An isoleucine on a helix of YaaL, a protein from Salisediminibacterium, offered a hydrophobic foothold in a site otherwise rich in charged side chains. The binder modelled against this site was a nanobody of 126 residues. All structures and effects described here came from prediction, and none was confirmed by experiment.

Target sequence: MFSRKGKMRREKDAELIALLDRFKRQADEQDARIHQSVNASPEIERQSKLARAKYYFLLREARHRRTRFQ

Starting nanobody sequence: QVQLQESGGGLVQAGGSLRLSCAASERISDESVMGWFRQGPGKEREFAAAILLILDRTYYADSVKGRFTISRDNDKNTVYLQMNSLKPDDTAVYYCAAARLGNFIFRGDPKRYDYWGQGTQVTVSS

Folding the sequences together gives this model.
Amino acid sequence: MFSRKGKMRREKDAELIALLDRFKRQADEQDARIHQSVNASPEIERQSKLARAKYYFLLREARHRRTRFQ
Amino acid sequence: QVQLQESGGGLVQAGGSLRLSCAASERISDESVMGWFRQGPGKEREFAAAILLILDRTYYADSVKGRFTISRDNDKNTVYLQMNSLKPDDTAVYYCAAARLGNFIFRGDPKRYDYWGQGTQVTVSS
Repeated sequence: MFSRKGKMRREKDAELIALLDRFKRQADEQDARIHQSVNASPEIERQSKLARAKYYFLLREARHRRTRFQ
Repeated sequence: QVQLQESGGGLVQAGGSLRLSCAASERISDESVMGWFRQGPGKEREFAAAILLILDRTYYADSVKGRFTISRDNDKNTVYLQMNSLKPDDTAVYYCAAARLGNFIFRGDPKRYDYWGQGTQVTVSS
């Protein structure tokens, strides 16, 4: 618990990494849908851009966390 | 594809130190887990240390904790393993490896690493 700050931090790190991995997979899947489509709809294009933005935002937050703990 | 090359191995007396280097053929993405594994004579390849580059966090096997330190250079092309207070049981071929970020939770499992160096021999004499 709180006397185990190192363990809690590692668990939070694992959760963040799992979320990053999930968002990257979703973004890559949406990019694949567009590149395999002859006529991607505006909604598919919007969802692809959103998925990539979520990944980049979270990646930036992870890098910011690294800098604070240096 | 990333190619990894270890260097810095050799013969050292017990109690001594060595620093291993792992040079990557291109810039190592911070979306990677970098690890060191070792394989002693007649043994299976076992986890020694890892660094989670996105958070700059380090992890160690119990057998090396407090004696070994994994680190990286600022340009992210090279990962190091500083090995202090070496024992004959540390004798092994040491391998550098890289995995995707999503395999972080399985950082101790060599099957989860996609890229491997050829290894460098470390021999610790009594």

Numbering runs sequentially along each chain, with no antibody scheme applied. The isoleucine was target I17, and in the starting model it touched binder L52 from CDR2 and L101 and F104 from CDR3. Binder I54 and L55 lay against neighboring helical surface, while CDR1 reached target Y55, L59, R63 and R66. Each design was built on the current lead and compared with it.

## Design 1: R57G

R57G in CDR2 sent computed binding sharply down. The arginine had formed a salt bridge with target D13 and rested against target R9, despite their like charges. Glycine can do neither and makes the loop more flexible, which may explain why no reliable pose emerged.

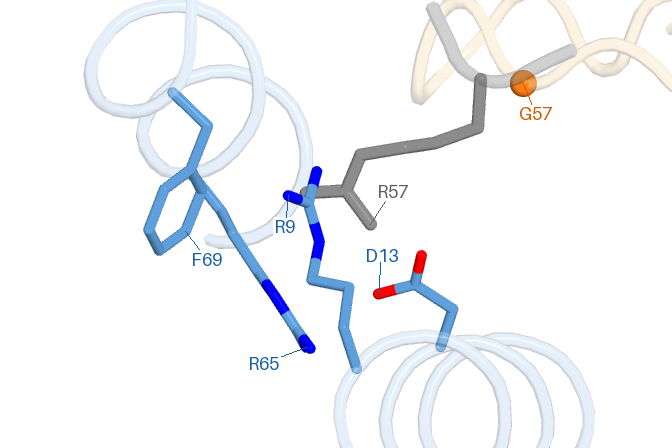
R57G near target R9, D13, R65 and F69, with the old side chain gray, the new one orange and target residues blue. Throughout, dashed lines are the polar contacts of just the one model drawn; only those that persist from model to model count as bonds in the text.

## Design 2: L52I/A99M

The pair L52I/A99M was computed to be unfavorable. Binder L52 had leaned on target I17, whereas A99 in CDR3 had no consistent partner. The variant could not be placed with confidence, and neither mutation could be blamed individually.

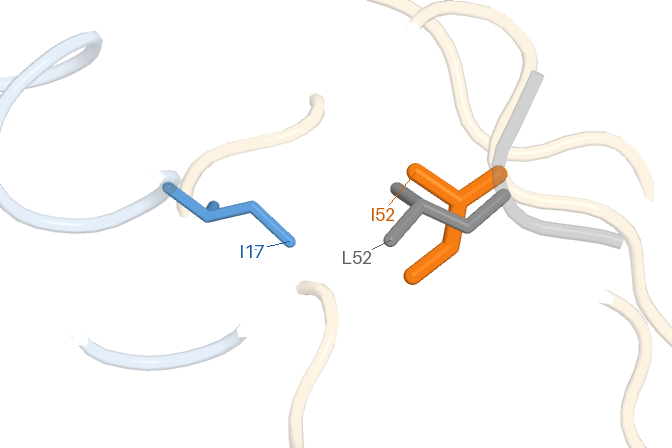
L52I beside target I17.

## Design 3: I54F

I54F was predicted to destabilize the complex severely. The CDR2 isoleucine had nestled among target L59, A62 and R63. No dependable pose was found for phenylalanine, whose rigid ring was perhaps too large for a spot so close to the helix.

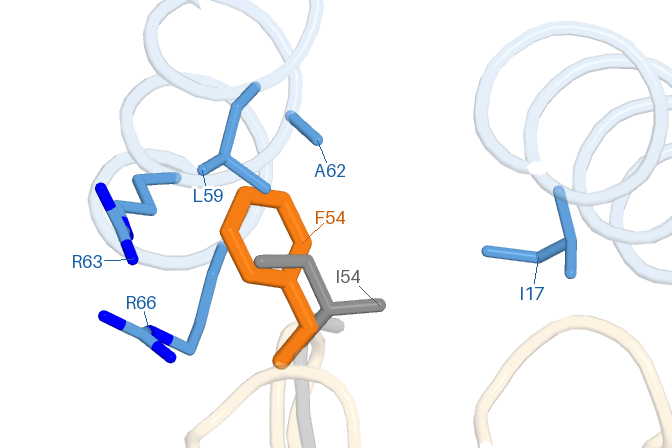
I54F laid onto the earlier pose, with target I17, L59, A62, R63 and R66.

## Design 4: G102N

With G102N in CDR3, computed binding went far down. The glycine had only grazed target D21, and the variant's placement was uncertain. Glycine permits close approaches and unusual backbone angles, so a side chain may have cost more than that faint contact suggested.

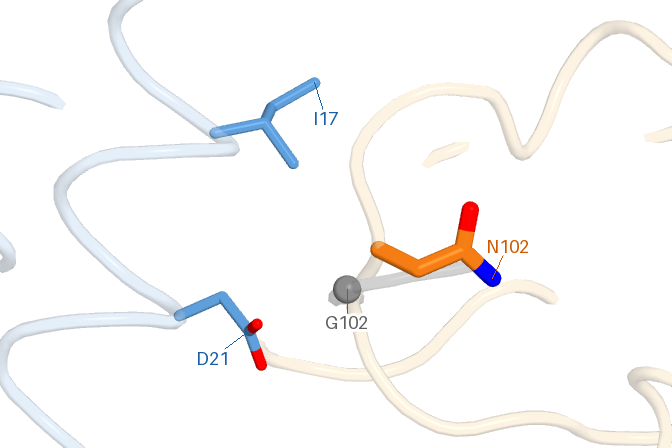
G102N near target I17 and D21.

## Design 5: L52F/L101F

L52F/L101F was computed to be strongly unfavorable. Both binder leucines had touched target I17, and L101 also reached target L20. Adding rings together may have crowded this patch, though the model gave no trustworthy pose to confirm it.

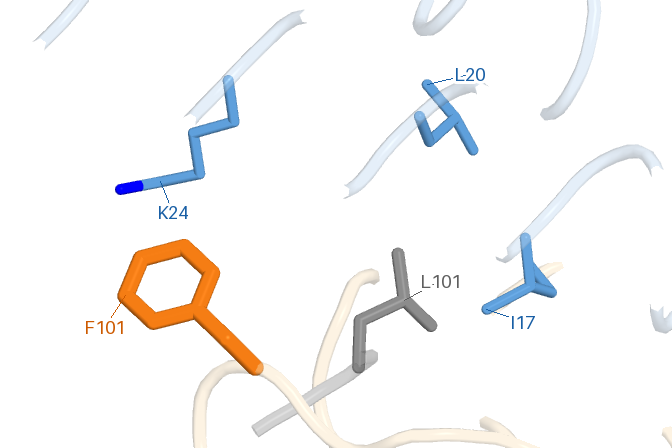
L101F laid onto the earlier pose, with target I17, L20 and K24.

## Design 6: F104G

F104G in CDR3 was predicted to stabilize the complex, and it became the current lead. The phenylalanine had covered target A14 and I17. Without it the pose shifted: the backbones of binder G104 and G102 hydrogen-bonded to target D21, and that of L101 to target K24. Binder I54 also reached target L20, while binder R57 left target R9 and binder D56 left target R66.

Removing the ring probably let the loop settle where its main chain could meet the target's charged groups. A hydrophobic contact can be worth giving up if it holds a loop away from a better fit.

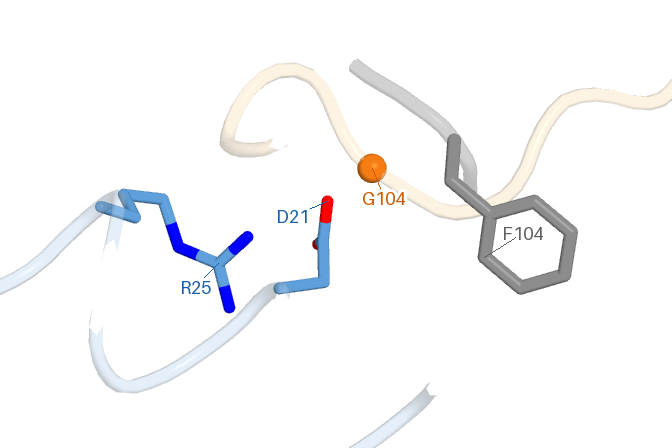
F104G near target D21 and R25, with the old binder laid onto the new pose.

## Design 7: E31K/L101Y

Computed binding fell steeply with E31K/L101Y. Binder E31 in CDR1 had hydrogen-bonded to target Y55 and touched target L59, while binder L101 lay against target D21 and K24. No credible pose remained. Either the charge reversal near a basic surface or the bulkier ring could have been responsible.

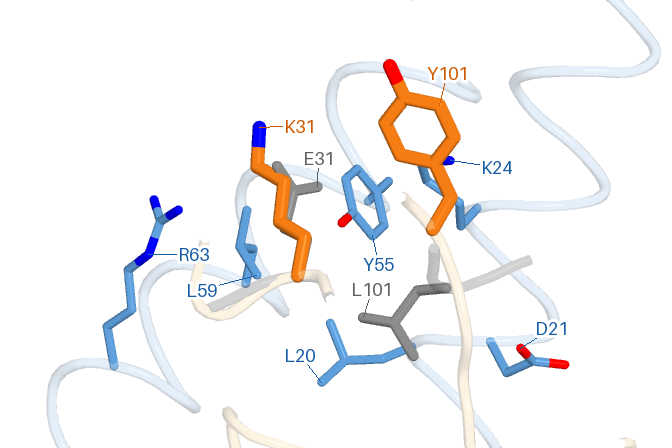
E31K/L101Y laid onto the earlier pose, with target L20, D21, K24, Y55, L59 and R63.

## Design 8: R57Y

R57Y raised computed binding and joined F104G in the current lead. In the shifted pose, the arginine had touched target I17 and hydrogen-bonded to the backbone of target R10. Tyrosine spread across target R10, D13, A14 and I17. Binder T58 gained a backbone hydrogen bond to target R10, and binder L55 met target R65. A flat, neutral ring seemed to cover this helix face better than a flexible cation.

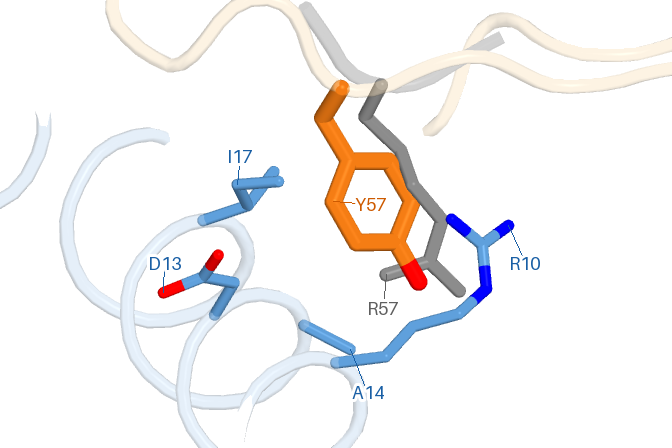
R57Y against target R10, D13, A14 and I17.

## Design 9: L55Q

L55Q was computed to be unfavorable. The CDR2 leucine had sat among target D13, L16, I17, A62 and R65, and glutamine traded all that for a hydrogen bond to the backbone of target A62. Binder D30, L53 and I54 also lost their bonds to target R66. New CDR3 contacts apparently could not repay the loss of nonpolar packing between the helices.

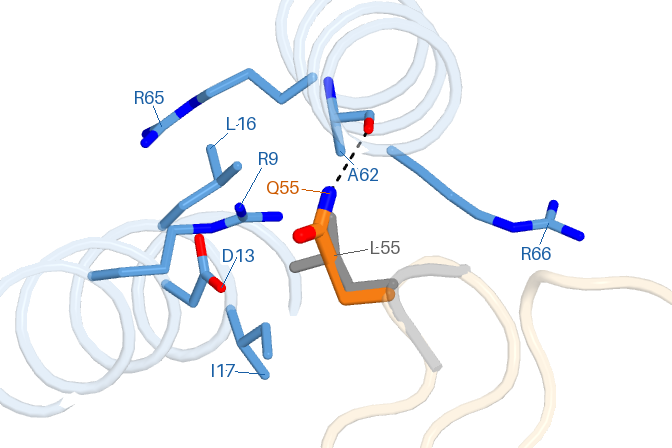
L55Q among target R9, D13, L16, I17, A62, R65 and R66.

## Design 10: E31L

E31L was predicted to destabilize the complex greatly, and its pose was unresolved. Leucine might have kept the glutamate's contact with target L59, but it could not hydrogen-bond to target Y55. This isolated mutation suggested that the carboxylate mattered, in keeping with the earlier design containing E31K.

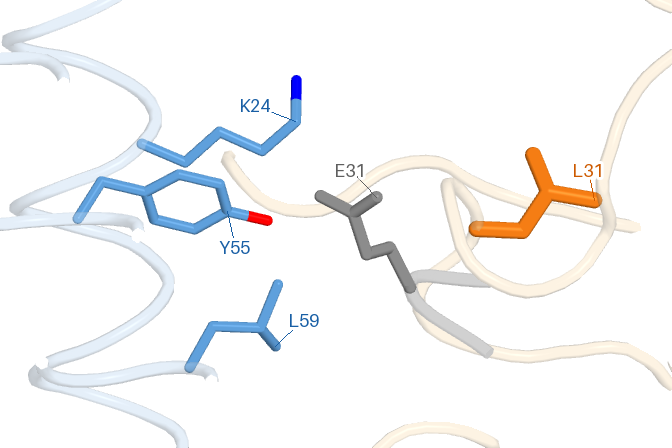
E31L near target K24, Y55 and L59.

## Design 11: I54L/G102N

Computed binding went down with I54L/G102N. Binder L54 preserved the isoleucine's contacts with target L59, A62, R63 and R66. Binder N102, however, rested on target K24 in place of the glycine's backbone bond to target D21, and binder L101 lost its own backbone bond to K24. These changes, along with G102N's earlier result alone, pointed toward position 102 without clearing I54L.

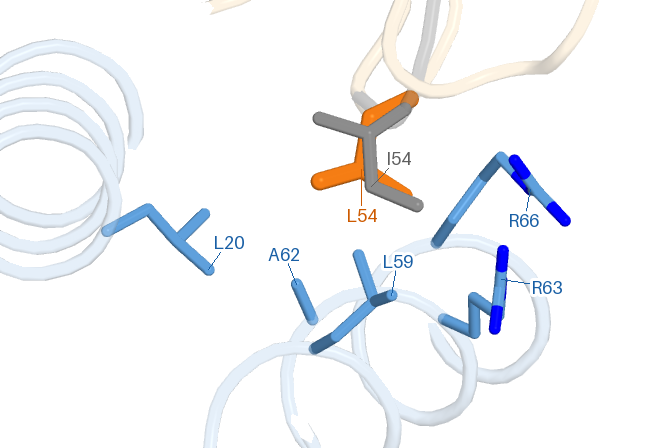
I54L among target L20, L59, A62, R63 and R66.

## Design 12: D30Y/Y57W

D30Y/Y57W was predicted to destabilize the complex. Binder D30 in CDR1 had formed salt bridges with target R63 and R66, whereas tyrosine found no lasting partner. Binder W57 kept target D13 and I17 but let go of R10 and A14. The pose shifted, also separating binder L52 from target I17, and either mutation may have contributed.

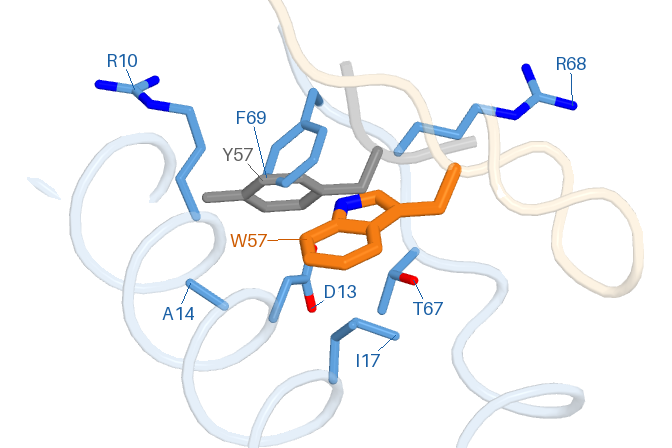
Y57W with target R10, D13, A14, I17, T67, R68 and F69.

## Design 13: Y57F/G102Y

The combination Y57F/G102Y lowered computed binding. Binder F57 covered the same target residues as tyrosine had. Binder Y102 lay against target K24, and the backbone bonds from binder 102 to target D21 and binder L101 to K24 disappeared. The resemblance to G102N implicated CDR3, although the value of the tyrosine hydroxyl at 57 remained unknown.

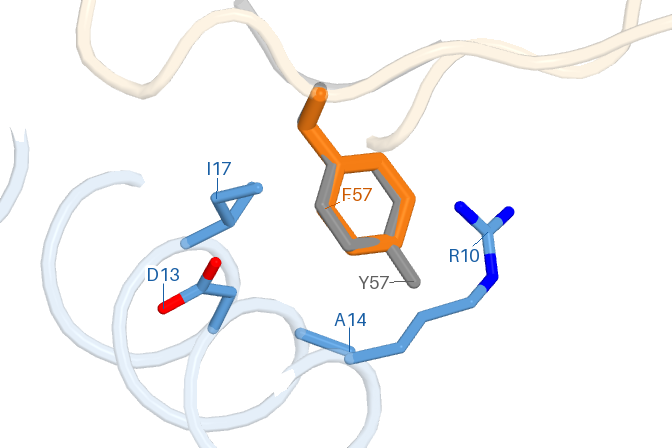
Y57F against target R10, D13, A14 and I17.

## Design 14: D30W

On its own, D30W was computed to be unfavorable. Tryptophan still touched target R63 and R66, but without the aspartate's salt bridges. Binder L53 and I54 lost their backbone bonds to R66, although binder D56 picked up a salt bridge to it. An acid at 30 probably helped hold that arginine where CDR2 could use it.

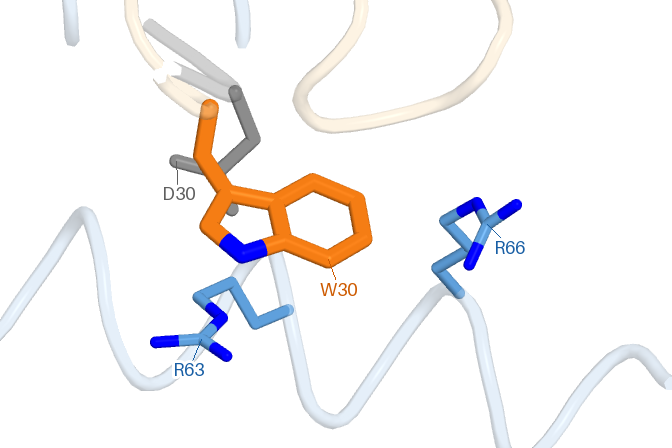
D30W beside target R63 and R66.

## Design 15: G102Y/N103D

Computed binding dropped with G102Y/N103D. Both original binder residues had made backbone hydrogen bonds to target D21. Y102 instead leaned on target K24, D103 merely brushed target D21 and R25, and binder L101 again lost its bond to K24. Bulk at 102 could explain this, as could repulsion between the new aspartate and D21.

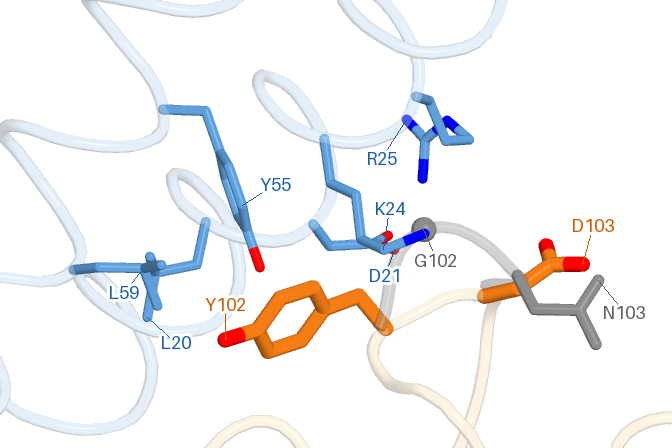
G102Y/N103D with target L20, D21, K24, R25, Y55 and L59.

## Design 16: M34I/L52I

M34I/L52I was computed to be favorable, and both mutations entered the current lead. Binder residue 34 in CDR1 had no persistent target contact before or after, and I52 touched target I17 just as leucine had. Binder D30 and L55 gained packing against target R66, while binder L55 lost target A62 and L101 lost target D21.

These small exchanges did not clearly explain the gain. L52I had also appeared in an unfavorable design, with another partner and an earlier lead, so neither mutation could take sole credit.

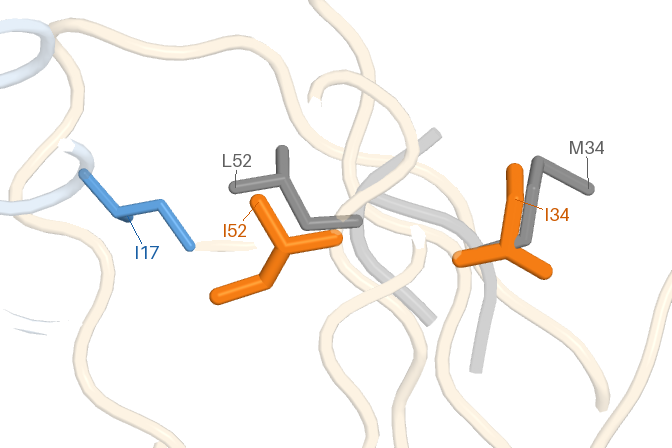
M34I/L52I, with target I17 drawn.

## Design 17: L55V/Y57W

L55V/Y57W brought a large fall in computed binding. Binder L55 had contacted target D13, L16, I17, R65 and R66, but the shorter valine only skimmed L20, L59, A62 and R63. Binder W57 lost the tyrosine's hydrogen bond to target R10 and its contact with A14. The pose moved, breaking the salt bridges of binder D30. Shrinking one CDR2 side chain while enlarging another probably spoiled the loop's fit.

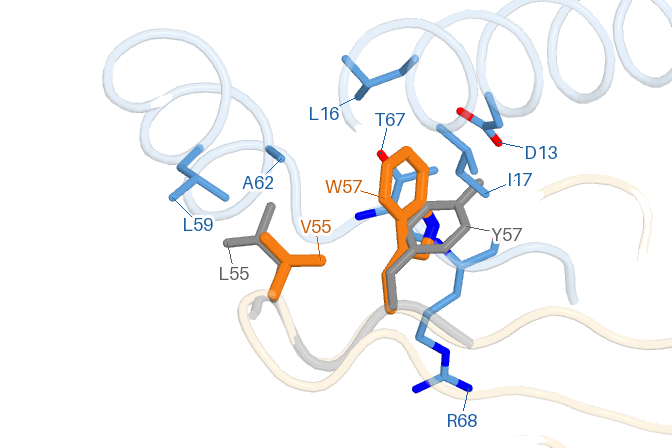
L55V/Y57W near target D13, L16, I17, L59, A62, T67 and R68, with the old binder laid onto the new pose.

## Design 18: R100K

R100K left computed binding essentially unchanged and was not kept. The CDR3 arginine had no regular target contact, and lysine came only marginally within reach of target K24. Swapping one cation for another at the periphery appeared to matter little.

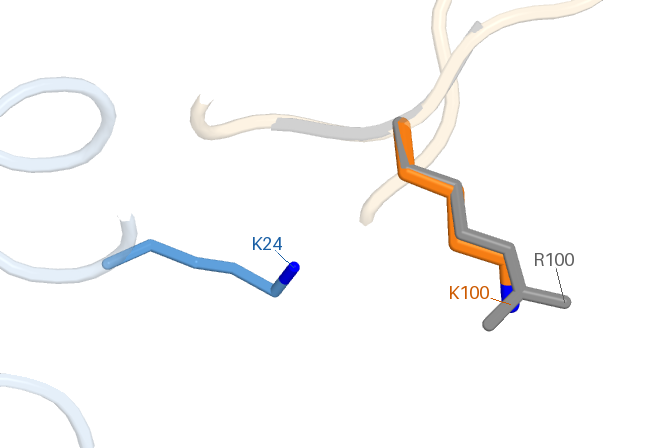
R100K near target K24.

## Design 19: R107F

R107F was predicted to destabilize the complex by a wide margin. Neither side chain at this CDR3 position made sustained contact with the target, yet the pose shifted. Binder D30 lost its salt bridges to target R63 and R66, while binder E31 gained one to target K24. Direct contacts did not explain the shift, but the arginine may have supported the loop's shape.

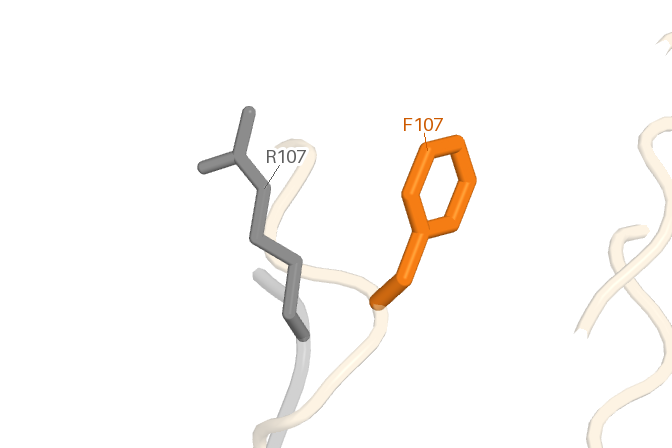
R107F, with no target residue close enough to be drawn.

## What the target wants

The best design overall was design 16, carrying M34I/L52I/R57Y/F104G. Its interface was predicted with confidence, and its computed binding was far above that of the start.

Final nanobody sequence: QVQLQESGGGLVQAGGSLRLSCAASERISDESVIGWFRQGPGKEREFAAAIILILDYTYYADSVKGRFTISRDNDKNTVYLQMNSLKPDDTAVYYCAAARLGNGIFRGDPKRYDYWGQGTQVTVSS

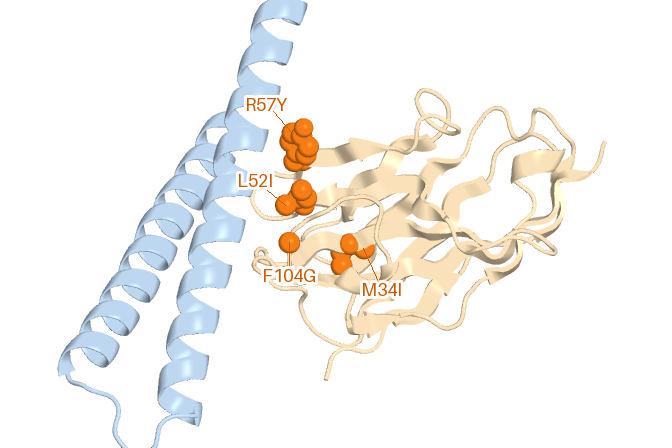
The final complex, with the target pale blue, the binder pale orange and side chains that differ from the start as orange spheres.

The predictions favored a nonpolar CDR2 core with closely fitted side chains: an aliphatic residue at binder 52 against target I17, isoleucine at 54 against target L20, L59 and A62, and leucine at 55 between the helices. Tyrosine at binder 57 suited the face formed by target R10, D13, A14 and I17.

Around that core they favored polar anchors: aspartate at binder 30 for target R63 and R66, and glutamate at 31 for target Y55. In CDR3, glycines at 102 and 104 appeared to let the backbone reach target D21, with the L101 backbone engaging target K24.

The predictions argued against removing either CDR1 acid, or placing phenylalanine at binder 54, glutamine at 55 or glycine at 57. Every design with a side chain at 102 also lost computed binding, as did those with a ring at 101 or tryptophan at 57, though the last two were tried only in combinations. Binder R107 was best left in place, even though it had no steady contact with the target.